Target sequence: MALRDAVKTPAGARLFAEGLFEFLHGSGTLERKFNRWVEIVAELPRKQTRVLTWPLVTVFGFIAQPDTHMFLKPNVTRIAAREYGFEFAYRSRSSWETYASLLEFAVTVERDLRTWERAT

Starting binder sequence: SSKKKEKFIDSTTKALQSDDKNFIYDVKLLAVESVEEKSDLQKIGLELLKEVLKDKGKPKKEKLSKKLDKLAKKVSKKEKLKLYYFFIFLISDF

In silico complex, binder last:
Amino acid sequence: MALRDAVKTPAGARLFAEGLFEFLHGSGTLERKFNRWVEIVAELPRKQTRVLTWPLVTVFGFIAQPDTHMFLKPNVTRIAAREYGFEFAYRSRSSWETYASLLEFAVTVERDLRTWERAT
Amino acid sequence: SSKKKEKFIDSTTKALQSDDKNFIYDVKLLAVESVEEKSDLQKIGLELLKEVLKDKGKPKKEKLSKKLDKLAKKVSKKEKLKLYYFFIFLISDF
């Protein structure tokens, strides 16, 4: 498991833990916190498999702060966006553009559901 | 607070370095617990995550699904979608 190798040293584990705290609770814009979090994960030690993945960088925000964050599982989300008719700006490289687009998708769905409930 | 920050960092560092191959669920739990005021959705998510940890990260999907369905009756239609996403991602292993 790529993450296991990355946090094998105390320094790697502490870097991950500090980065996660700042992502969840730090000051600044969501964009700045997201970019810093991606940067921290990208800099973690690895053997062959990259640690930086969309599931890893998005799971903790989503489970801790689901009103602010979304989880990105690329294949499922891309299919859902296409079926919904939302133009999702997906890139496999973890970036704010894709994460912001994901958040806009979630807001769009929530808004449409609220409107539909009021109409019916 | 500075004390809560250091406690989170120390606990998370310890969890990341444990010999438990399911350490990721401990980190997920610590992330949820670090939020002081929780919505109903977050409280339900916390209960589900504790259930996963009780089974050492190997939950019976049927048991979790039954618990999820029971808890879902307590939330609005809108929140049910988020709750089912929560369930999928709570049991995800990376």

The target is a bacterial DUF5655 domain-containing protein. Helix 1 of the 94-residue minibinder lies along the target's A13 to F21, helix 2 meets target F60 and I63, and helices 3 and 5 reach target F62 to F71. Nothing here was measured: all structures and outcomes are model predictions. Each mutant is compared with the incumbent, the best design so far, and swaps are always in the binder.

True or false: L16→P with S34→A would favor binding. L16, in helix 1, contacts target V7, A13 and F16; S34, in helix 2, hydrogen-bonds to target H25.

Result: False; predicted binding is far worse, with no reliable placement. Proline probably distorts the helix and sacrifices leucine's hydrophobic contacts.

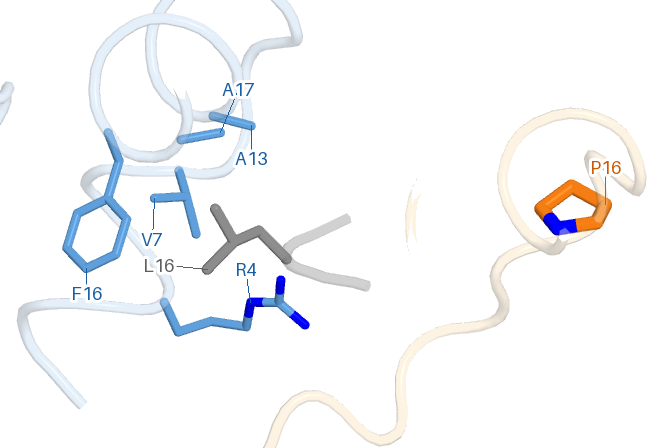
L16→P, overlaid on the earlier pose, near target V7, A13 and F16, with the old side chain gray, the new orange and target residues blue. Dashes in these pictures mark polar contacts in a single prediction; only those that persist from model to model count as bonds in the text.

After K5→I and Q42→H, does the binder bind more or less avidly? K5 pairs with target E22; Q42, in helix 3, hydrogen-bonds to the backbone of target A64.

Result: Far less avidly, the model predicts, and the pose is uncertain. Losing these polar links may contribute.

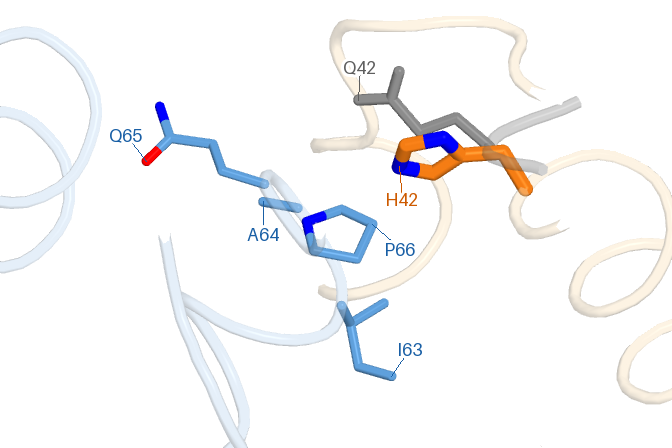
Q42→H beside target I63, A64, Q65 and P66.

Do S18→Y and K28→I disrupt association? The backbone of loop residue S18 bonds to target R4; K28 lies against target F60 and I63.

Result: No, predicted association is about the same. Those contacts persist, plausibly because they need only backbone and an aliphatic side chain.

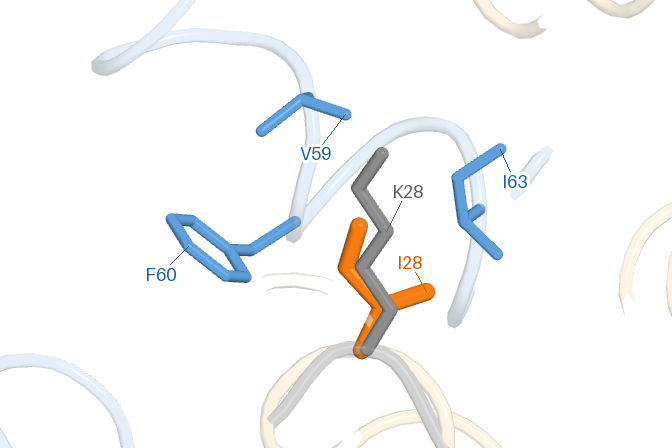
K28→I beside target V59, F60 and I63.

What is the impact of E6→W and V27→N on binding strength? E6 pairs with target R14; V27 rests on target F60.

Result: Predicted strength falls sharply, leaving no dependable pose. Polar asparagine probably suits the hydrophobic patch poorly, and tryptophan cannot form the salt bridge.

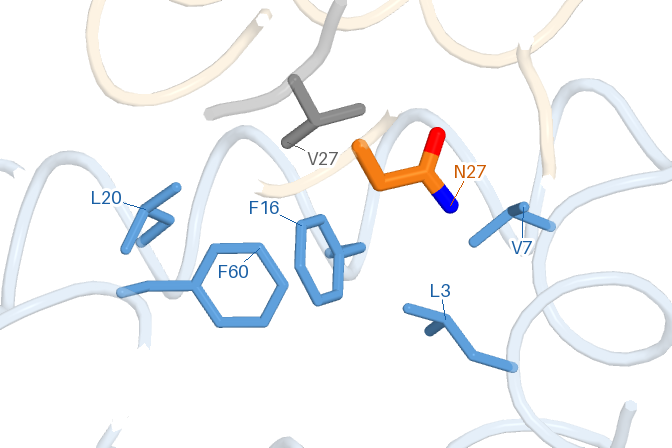
V27→N near target L3, V7, F16, L20 and F60.

True or false: A31→M with V32→K would favor binding. In helix 2, A31 grazes target L24, F60 and A64, while V32 contacts target I63.

Result: False; predicted binding is far worse, with no trustworthy placement. Crowding, or a charge on this nonpolar surface, could be responsible.

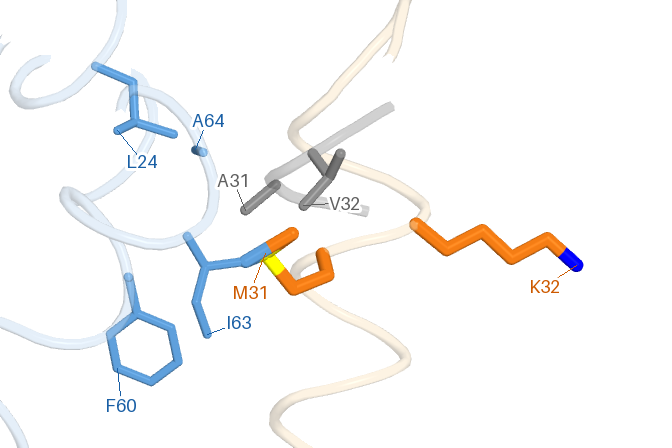
A31→M and V32→K near target L24, F60, I63 and A64.

After A31→I, V32→A and L41→W, is binding more or less avid? The first two sit by target F60 and I63; L41 touches target P66.

Result: Less avid, by prediction. I31 contacts target F60, I63 and A64, and W41 keeps P66, but binder S34 loses target H25. Added bulk may displace helix 2.

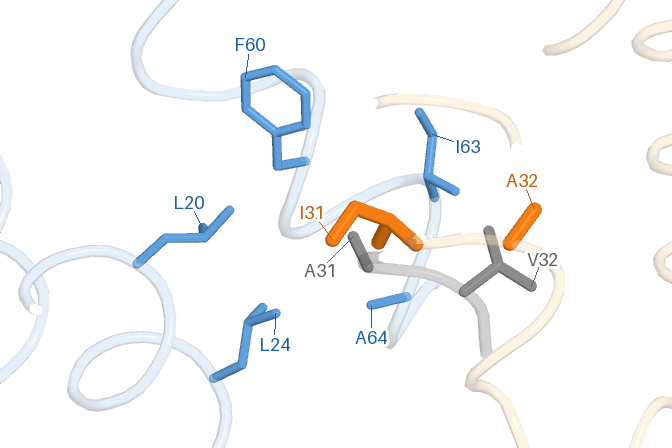
A31→I and V32→A near target L24, F60, I63 and A64.

Do F8→L, T12→D and A31→L disrupt association? F8 lies against target L20 and F21, T12 against target A17, and A31 near target F60.

Result: Yes, predicted association is severely disrupted and the pose unreliable. Losing the ring, burying a charge or enlarging position 31 could each contribute.

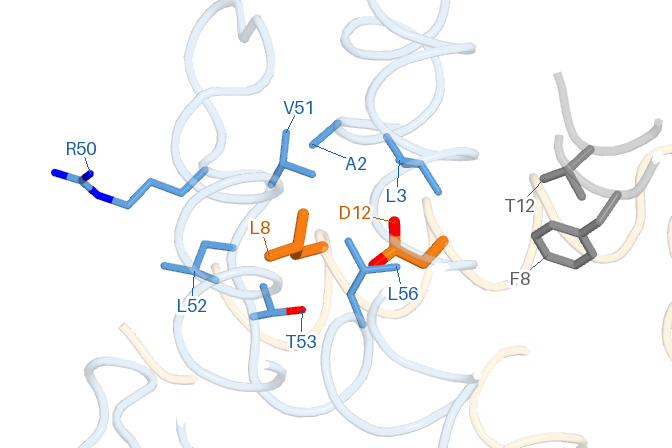
F8→L and T12→D, overlaid on the earlier pose, with target A2, L3, R50 to T53 and L56.

How do F8→Y, V32→A and K82→Q affect binding strength? F8 contacts target L20 and F21, V32 target I63, and K82, in helix 5, pairs with target D67.

Result: Predicted strength is essentially unaffected. Y8 retains target F21, A32 and Q82 make only glancing contact, and binder S39 gains a possibly compensating bond to target D67.

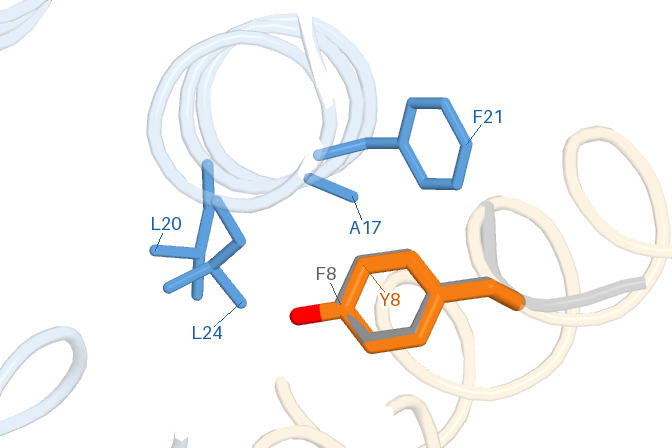
F8→Y beside target A17, L20, F21 and L24.

True or false: K28→A, Y85→Q and I88→L would favor binding. K28 contacts target F60 and I63; in helix 5, Y85 contacts target F62 and I88 has no steady partner.

Result: True; predicted binding is far better, and this mutant becomes the incumbent. A28 keeps its contacts. Q85 adds target M70 and F71, bonding to the latter's backbone, and L88 reaches target F71 and V76. A closer fit along this loop may explain the gain, though no swap is isolated.

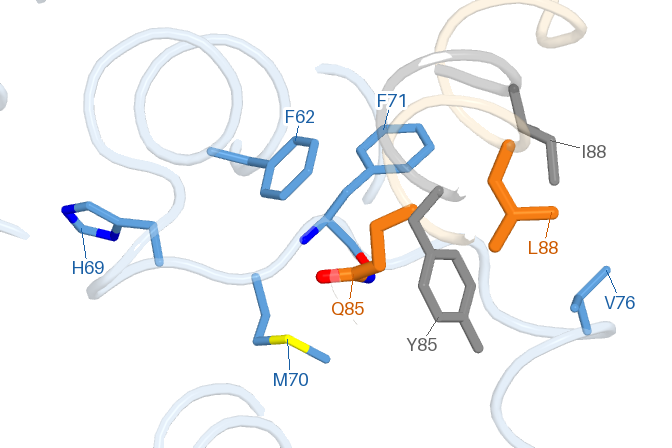
Y85→Q and I88→L near target F62, M70, F71 and V76.

After F23→Y, A31→L and Q42→E, is binding more or less avid? F23, in helix 2, contacts target M1, L3 and R4; A31 skims target F60; Q42 bonds to target A64.

Result: Less avid, the model suggests. Y23 gains a bond to target R4 but loses M1. L31 presses against target F60, perhaps displacing binder A28, and E42 lacks the amide to donate Q42's hydrogen bond.

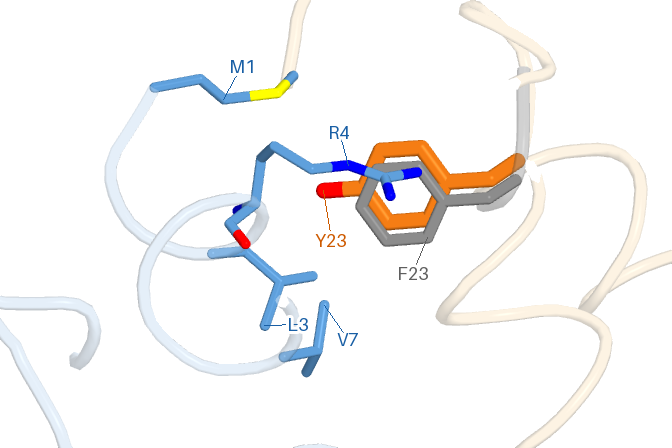
F23→Y beside target M1, L3, R4 and V7.

Do F23→K, A28→V and L41→I disrupt association? F23 covers the target's N-terminus, A28 touches target F60 and I63, and L41 target P66 and D67.

Result: Yes, predicted association weakens. V28 keeps its contacts, but I41 disengages and K23 retains only target R4. Lysine probably suits that hydrophobic, positively charged corner poorly.

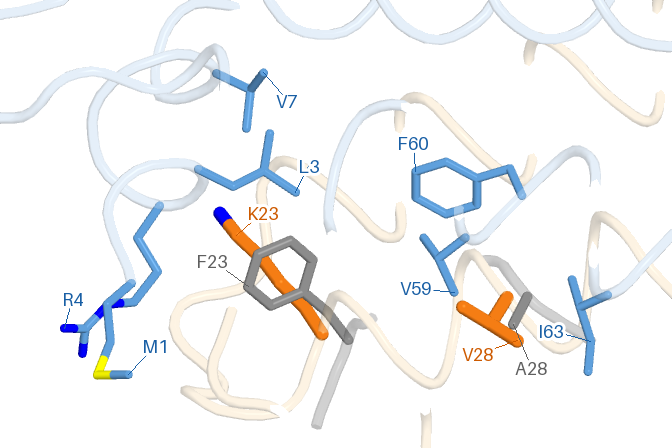
F23→K and A28→V near target L3, R4, F60 and I63.

What is the impact of L16→A and S34→A? L16 contacts target V7, A13 and F16; S34 bonds to target H25.

Result: Predicted binding strength decreases. A16 keeps only target V7, and A34 touches H25 without a hydrogen bond. Alanine seems too short to replace leucine, though either swap may contribute.

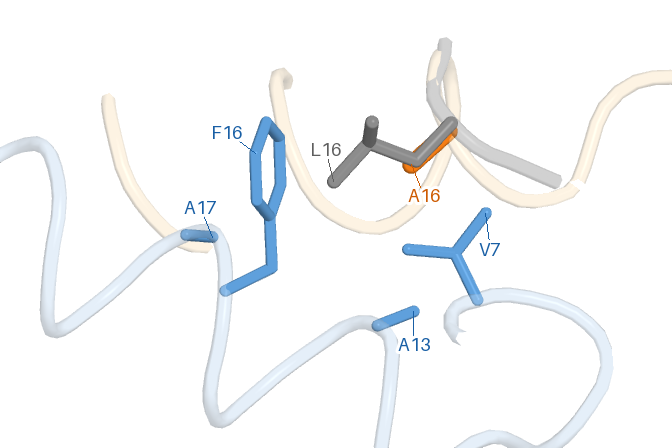
L16→A near target V7, A13, F16 and A17.

True or false: K5→Q, I9→M and D19→E would favor binding. K5 contacts target F21 and E22, I9 target R14, A17 and E18, and loop residue D19 brushes target R4.

Result: False; predicted binding is about the same. Q5 keeps F21 but loses the salt bridge, which therefore looks dispensable. M9 and E19 preserve their contacts.

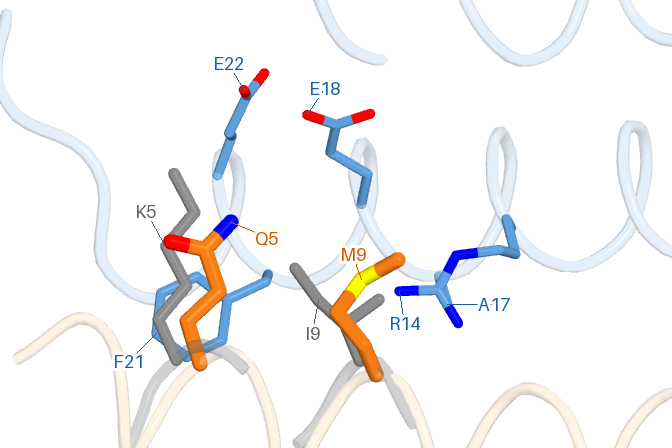
I9→M and K5→Q beside target R14, A17, E18, F21 and E22.

After E6→R, F8→W and L49→E, is binding more or less avid? E6 now lacks a steady partner, F8 contacts target L20 and F21, and L49, in helix 3, target I63.

Result: Far less avid, by prediction. R6 stays unengaged, W8 keeps both contacts and E49 only grazes I63. These contacts hardly explain the size of the drop; burying glutamate may be costly.

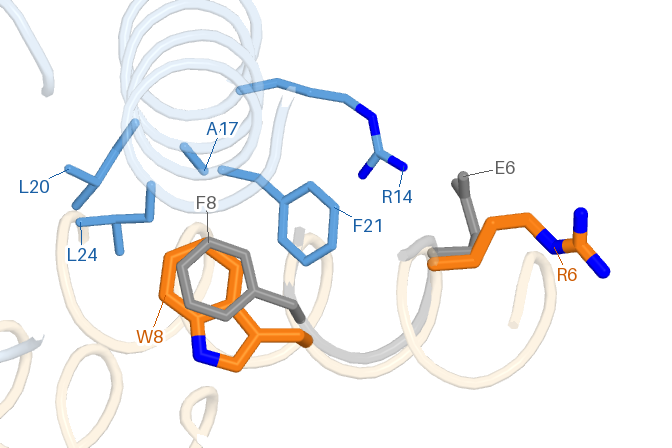
F8→W and E6→R near target R14, L20, F21 and L24.

Do F86→I and S92→T disrupt association? F86, in helix 5, contacts target F62, I63 and P66; S92, in the final loop, hydrogen-bonds to target K73.

Result: No, predicted association is promoted, making this the incumbent. I86 keeps F62 and I63, while T92 keeps the bond and nestles against target F71 and K73. Threonine's methyl or isoleucine's smaller size may improve the fit.

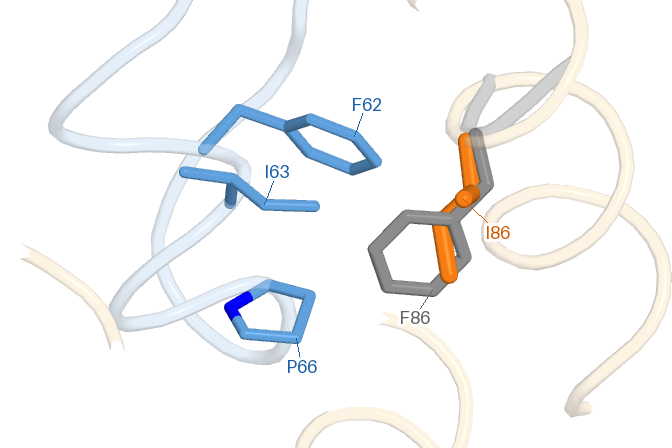
F86→I beside target F62, I63 and P66.

How do Q85→Y, I86→F and T92→P affect binding strength? Q85 bonds to target F71's backbone, I86 contacts target F62 and I63, and T92 target F71 and K73.

Result: Predicted strength drops sharply. Y85 bonds to target T77 instead and F86 regains target P66, but P92 disengages and binder L88 loses target F71. The restored rings or the proline may loosen the hold on this loop.

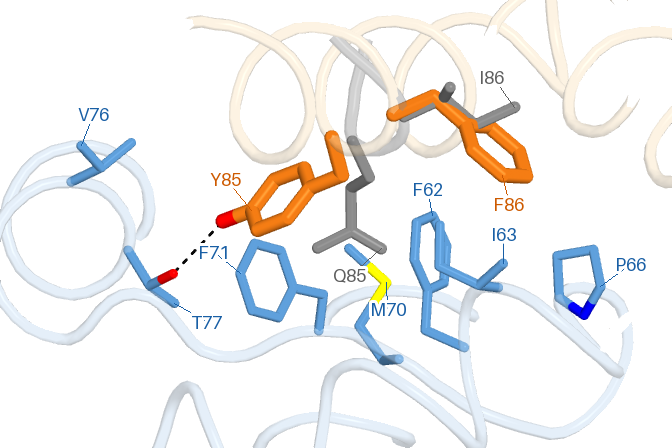
Q85→Y and I86→F near target F62, I63, P66, F71 and T77.

True or false: V27→I, A31→I and L81→Y would favor binding. V27 and A31 lie by target F60; L81, in helix 5, contacts target M70, A106 and V109.

Result: False; predicted binding worsens. I27 keeps F60, I31 makes fuller contact and Y81 bonds to target E110. Yet binder A28 loses target F60 and S34 its bond to target H25, again suggesting crowding at position 31.

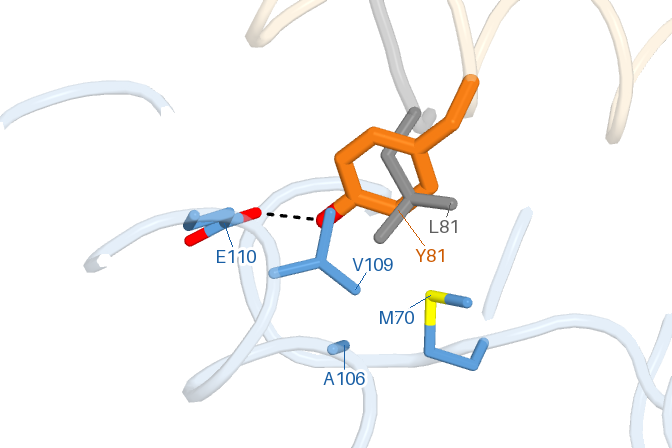
L81→Y beside target M70, A106, V109 and E110.

After T12→I, S34→D and V35→F, is binding more or less avid? T12 touches target A17, S34 bonds to target H25, and loop residue V35 touches target A64.

Result: Apparently neither; predicted binding looks unchanged. I12 keeps A17 and D34 the hydrogen bond. F35 adds target H25 and Q65, perhaps too peripheral to matter.

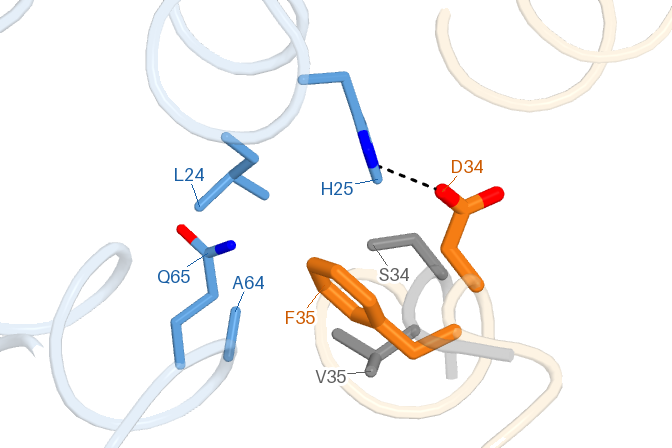
V35→F and S34→D near target H25, A64 and Q65.

Do K82→W and Q85→W disrupt association? K82 now bonds to the backbone of target P66 and H69 and pairs with target E110; Q85 bonds to target F71.

Result: Yes, predicted association weakens. W82 touches target F62 and P66, while W85 turns toward target F105, A106 and V109. The new hydrophobic contacts apparently cannot replace the lost polar bonds.

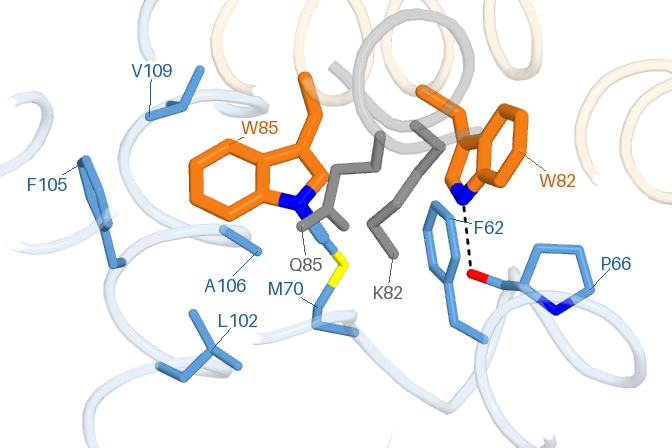
K82→W and Q85→W near target F62, P66, M70, F105 and V109.

The best design carries K28→A, Y85→Q, I88→L, F86→I and S92→T. It is predicted to bind far better than the start, with a confidently modelled interface.

Final binder sequence: SSKKKEKFIDSTTKALQSDDKNFIYDVALLAVESVEEKSDLQKIGLELLKEVLKDKGKPKKEKLSKKLDKLAKKVSKKEKLKLYQIFLFLITDF

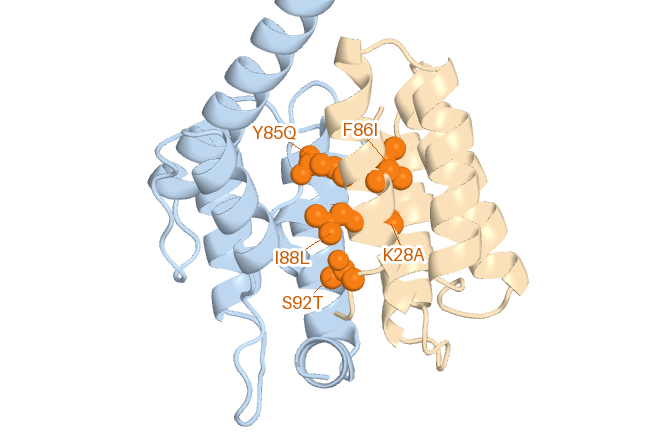
The final complex, target pale blue and binder pale orange, with side chains that differ from the start as orange spheres.

Because swaps came in groups, the preferences at single positions are inferences. The predictions favor hydrophobic coverage of the target's N-terminal region, with binder F8 (or tyrosine), L16 and F23. Against target F60 and I63, they favor compact nonpolar residues, V27, A28 and A31, with Q42 bonding to the backbone nearby.

Along target F62 to V76, they favor aliphatic I86 and L88 beside aromatic F89, together with K82, Q85 and T92, whose polar groups supply hydrogen bonds.

They disfavor enlarging position 31, proline at 16 or 92, charges at 12, 23, 32 or 49, and large rings at 85. Extra contacts alone do not ensure better predicted binding.